Q: The target is the cellobiose-specific IIA component of a PTS system from Mycoplasmatota: MAKTWNFEEISFTIIAFAGEAKGHAMGAINAAKNGRFEEAENLIEEAEKSILTAEKTHMDIVSAEAGGEKITFPILFIHAEDQLLTTQTIILLAKEFIDVYKKIGK

The starting binder is a nanobody: ELQLVESGGGLVQAGGSLTVSCAASGRIDEVDSLGWSRQAPGKERELVAVILQTGYAYYADTVKGRFTISRDNAKNTLYLQMNSLKPEDTAMYYCAAYDFGGGFTSYWGQGTQVTVSG

Where do they meet?

A: On a mostly helical site, spanning target E8 to E20 and T53 to D60, with K3 and W5 in a loop. Numbering is sequential along each chain and follows no antibody scheme. All structures and outcomes here come from computation rather than experiment.

Q: The first trial combines V50F, L52I and G103E in the binder. What happens?

A: In CDR2, V50 rests on target F12, and L52 on target A16, F17 and E20. G103 in CDR3 grazes target K3 and D60. Computed binding drops sharply, and no reliable pose emerges. Crowding near F12 is plausible, but no single substitution can be blamed.

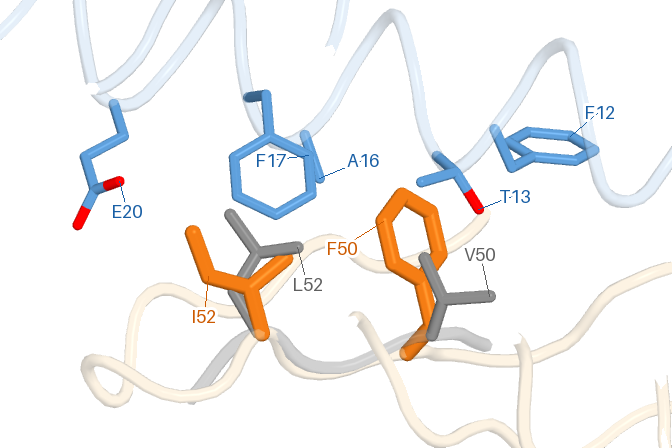
L52I and V50F near target F12, A16, F17 and E20, with old side chains gray, new ones orange and target residues blue. Here and below, any dashes link polar atoms that lie close in one sampled model; the text counts only contacts that most of the models share.

Q: What about Y98H?

A: Y98 in CDR3 lies against target E9. Computed binding goes down. Histidine still reaches E9, but its smaller, more polar ring may fill the space less well.

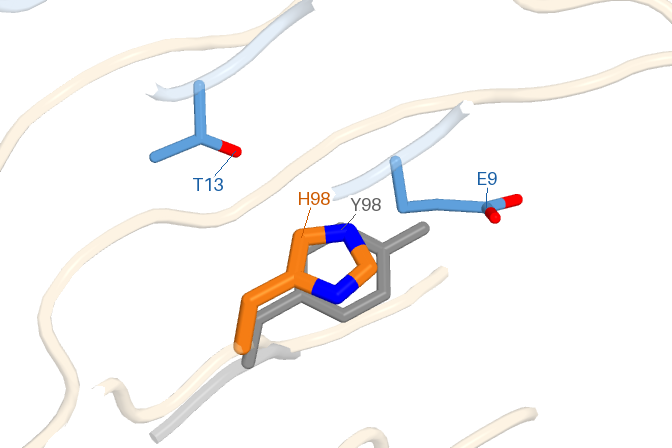
Y98H beside target E9 and T13.

Q: And D99T, next door?

A: D99 has no lasting contact with the target, and computed binding is about the same. Threonine makes none either, and although framework L47 loses its backbone hydrogen bond to target E8, that seems to cost little. The start remains the running best.

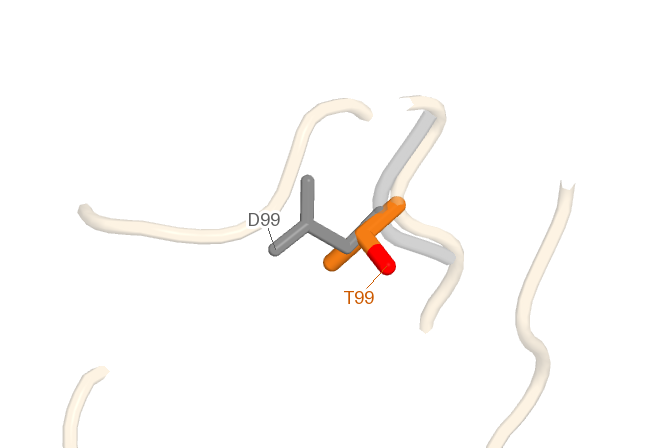
D99T, with no target residue close enough to show.

Q: What does Y98R do?

A: It replaces the ring lying on target E9, and computed binding falls steeply. The complex cannot be modelled with confidence. Arginine might seem a natural partner for glutamate, but ring packing probably matters more here than opposite charge.

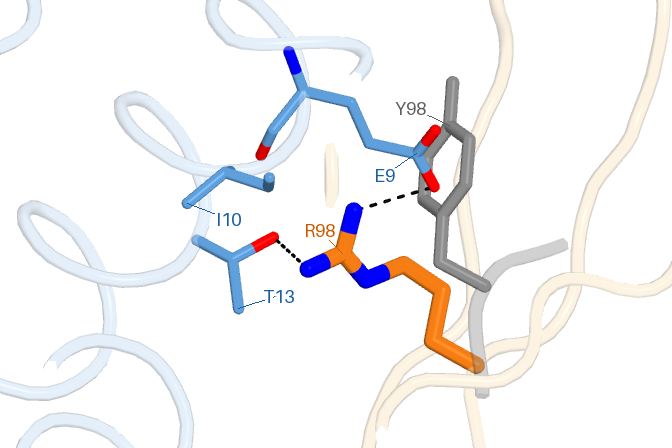
Y98R with target E9, I10 and T13.

Q: How does T54S fare?

A: T54 in CDR2 hydrogen-bonds to target E20 and presses against it. Computed binding goes up, making this the running best. Serine keeps the bond without the packing, suggesting that the hydroxyl is useful and threonine's methyl group gets in the way.

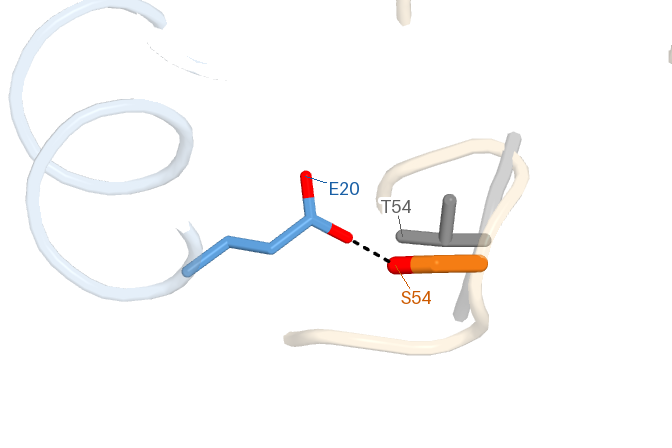
T54S beside target E20.

Q: With that carried forward, what about V50N?

A: V50 sits against target F12. The substitution lowers computed binding. Asparagine still touches F12 and adds a hydrogen bond to its backbone, but this may not repay the cost of taking a polar amide out of water.

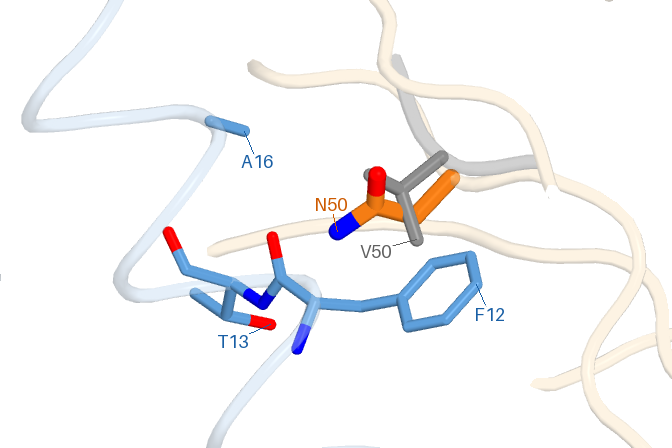
V50N with target F12, T13 and A16.

Q: And G101D?

A: G101 in CDR3 makes no consistent target contact. Computed binding holds level, so glycine stays. Aspartate finds no steady partner either, which probably explains the indifference.

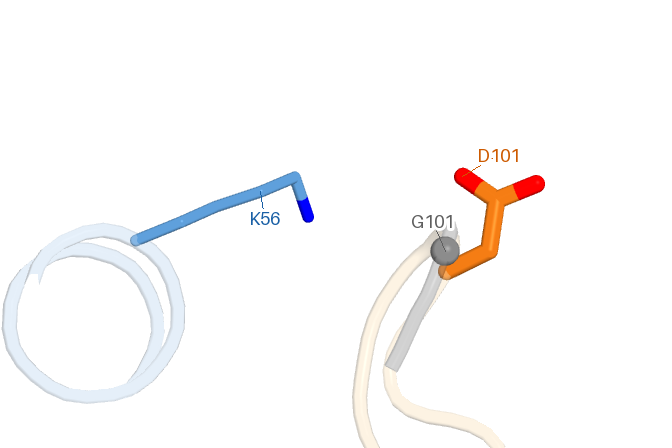
G101D near target K56.

Q: What comes of S33K, Y58P and Y98A together?

A: S33 in CDR1 hydrogen-bonds to target T13, Y58 in CDR2 covers target F12, I15 and A16, and Y98 meets target E9. Computed binding goes far down, leaving no dependable pose. Losing aromatic rings, inserting a long lysine or straining the backbone with proline could each contribute.

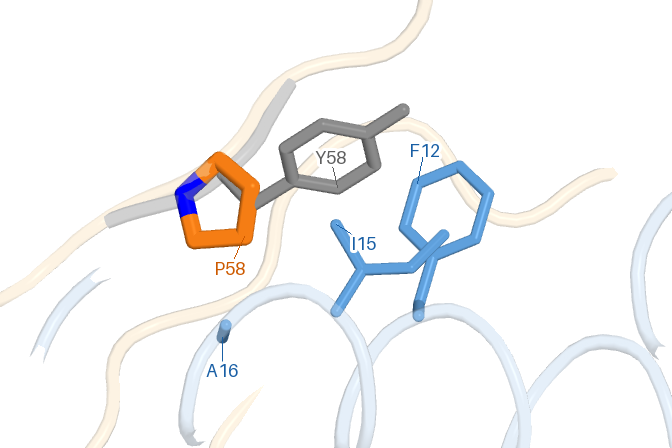
Y58P laid onto the earlier design's pose, with target F12, I15 and A16.

Q: What about Y98F?

A: The tyrosine on target E9 loses only its hydroxyl. Computed binding rises, and F98 joins S54 in the running best. The E9 contact persists. Given the histidine and arginine results, this position appears to prefer a large, nonpolar ring.

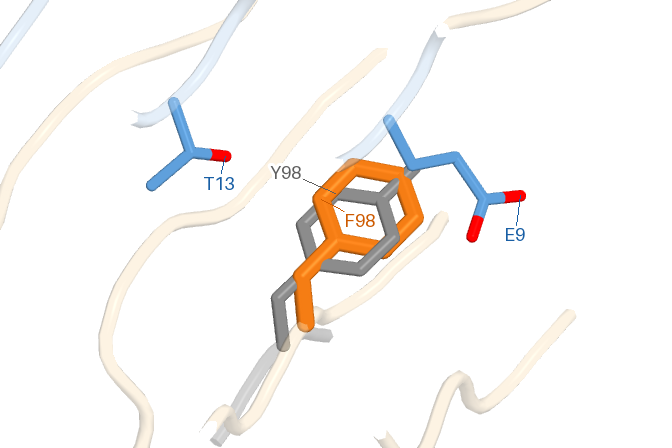
Y98F beside target E9 and T13.

Q: How do I28T, F100H and G102E fare together?

A: I28 in CDR1 and G102 in CDR3 have no stable target contacts, while F100 lies against target I10, T13, T53 and T57. Computed binding goes up, and all three enter the running best.

H100 hydrogen-bonds to target T13 and T57 and packs against T13 and T53. E102 only brushes target D60, and T28 stays unengaged. Elsewhere, binder S33 trades its bond to target T13 for contact with F17, F98 reaches target T13, and the G103 backbone bonds to target T57. A polar ring plausibly suits this threonine-rich patch, but the trial does not isolate histidine's share.

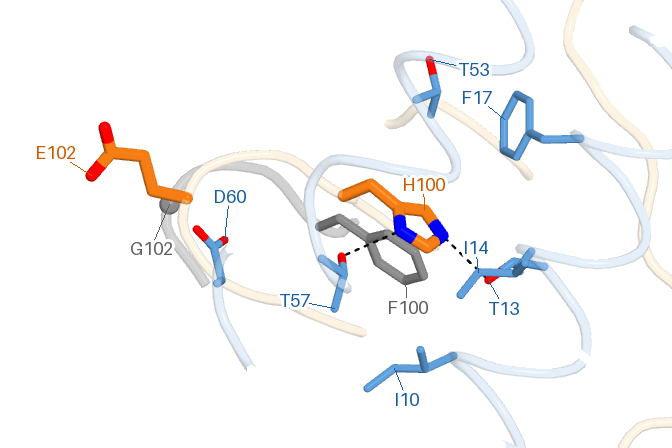
F100H and G102E with target I10, T13, T53, T57 and D60.

Q: What does S33A do on that background?

A: S33 now leans on target F17. Computed binding hardly moves, and serine stays. Alanine just skims F17, framework W108 gains a hydrogen bond to target E9, and G103 loses its bond to target T57. The serine hydroxyl seems dispensable here.

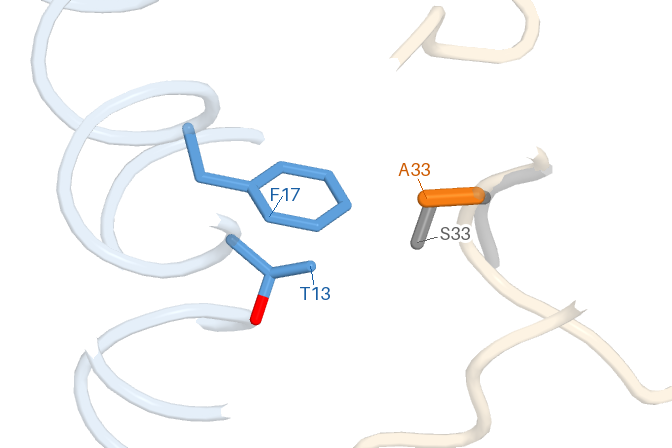
S33A near target T13 and F17.

Q: And Y58F?

A: Y58 spans target F12, I15 and A16. Computed binding is essentially unchanged, so tyrosine remains. Phenylalanine covers the same residues, suggesting that the ring does the work. The G103 backbone bond shifts from target T57 to K3.

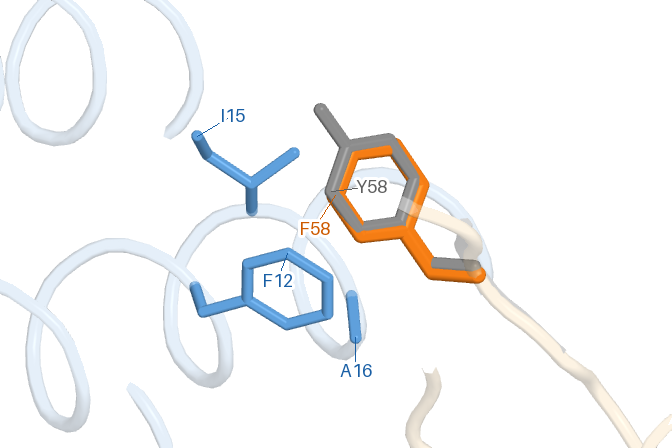
Y58F against target F12, I15 and A16.

Q: What happens with H100S?

A: H100 bonds to target T13 and T57 and touches T53. Computed binding stays about level, and histidine is retained. Serine keeps only the T57 bond. Binder D32, S33 and F98 each lose some packing, while G103 gains a backbone bond to target K3 and F104 meets target T13. Those gains may offset the losses.

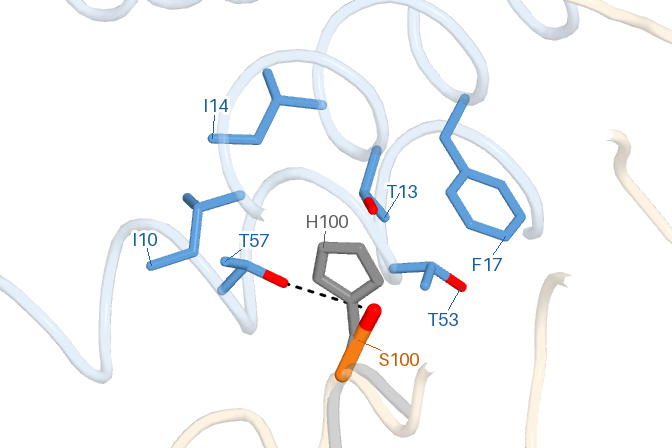
H100S with target T13, T53 and T57.

Q: What about S54P?

A: S54 offers its hydroxyl to target E20. With proline, computed binding goes down. The new residue holds no steady contact, and framework A60 comes away from target F12. The missing hydroxyl is a likely cause, perhaps along with a stiffer loop.

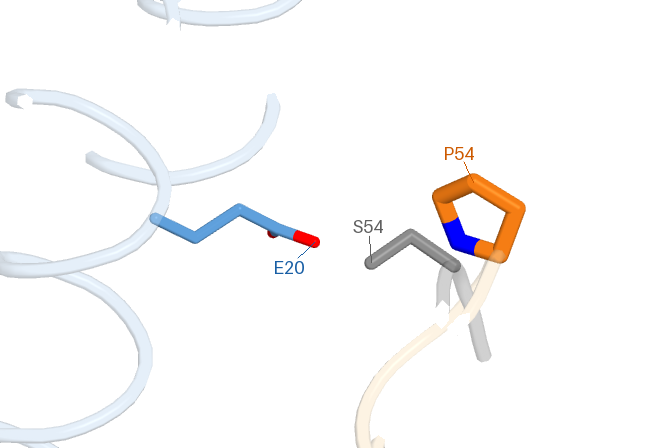
S54P near target E20.

Q: And L52H?

A: L52 nestles among target A16, F17 and E20. Computed binding plunges. There is no trustworthy pose to inspect, but a rigid, polar ring probably fits poorly against the nonpolar A16 and F17.

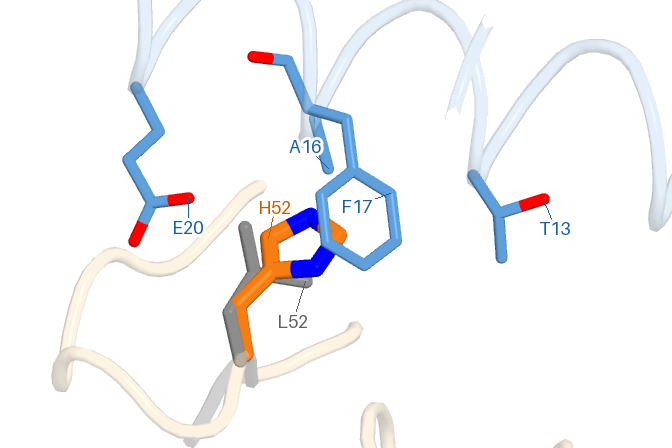
L52H laid onto the earlier design's pose, with target T13, A16, F17 and E20.

Q: What does the charge reversal E102K do?

A: E102 makes glancing contact with target D60. Computed binding shows no real change, so glutamate stays. Lysine is just as marginal, suggesting that charge matters little at this edge. The G103 backbone bond moves from target T57 to K3, and W108 gains a bond to target E9.

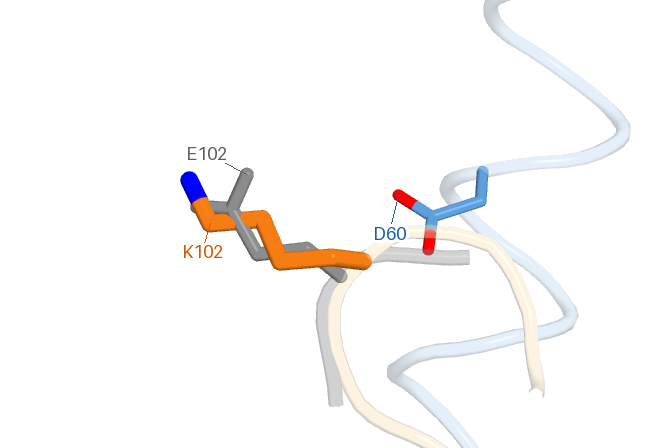
E102K near target D60.

Q: How does Y56R fare?

A: Y56 in CDR2 lies across target A16, G19 and E20. Computed binding declines. Arginine keeps only the E20 contact, and G103 loses its bond to target T57. A flat ring probably covers the shallow alanine and glycine surface better than a flexible, charged chain.

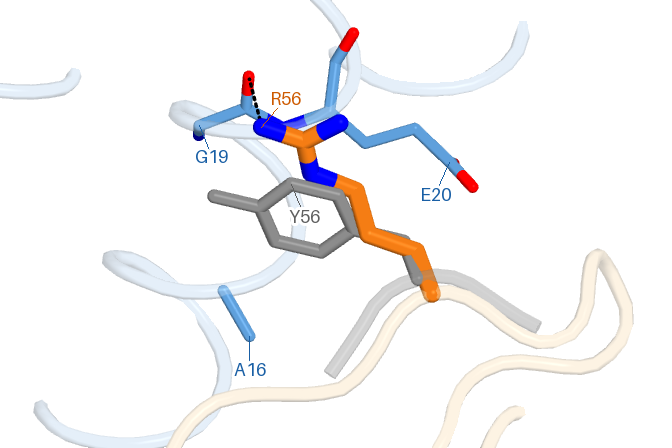
Y56R with target A16, G19 and E20.

Q: Which design is best overall?

A: The one carrying I28T, T54S, Y98F, F100H and G102E. Its computed binding is far above the start's, and its interface is predicted with confidence.

Its sequence is: ELQLVESGGGLVQAGGSLTVSCAASGRTDEVDSLGWSRQAPGKERELVAVILQSGYAYYADTVKGRFTISRDNAKNTLYLQMNSLKPEDTAMYYCAAFDHGEGFTSYWGQGTQVTVSG

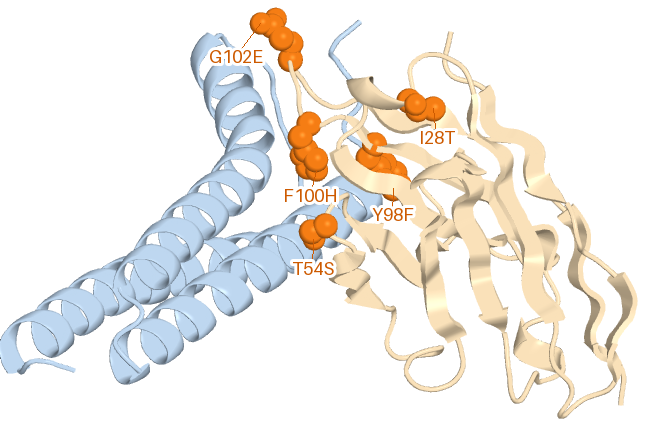
The final complex, with the target pale blue, the binder pale orange and side chains that differ from the start as orange spheres.

Q: What does this target want from a binder?

A: The predictions favor nonpolar cover over target F12, I15, A16 and F17: valine at binder position 50, leucine at 52 and aromatic rings at 56 and 58, supported by framework L47 and A60. They also favor a small hydroxyl at 54 for target E20, and phenylalanine at 98 against target E9 and T13. At 100, histidine and serine serve about equally, both bonding to target T57. Positions 99, 101 and 102 tolerate the charge changes tried.

They disfavor polar replacements at 50 and 52, proline at 54, histidine at 98, and trading the ring at 56 or 98 for arginine, even with a target glutamate alongside.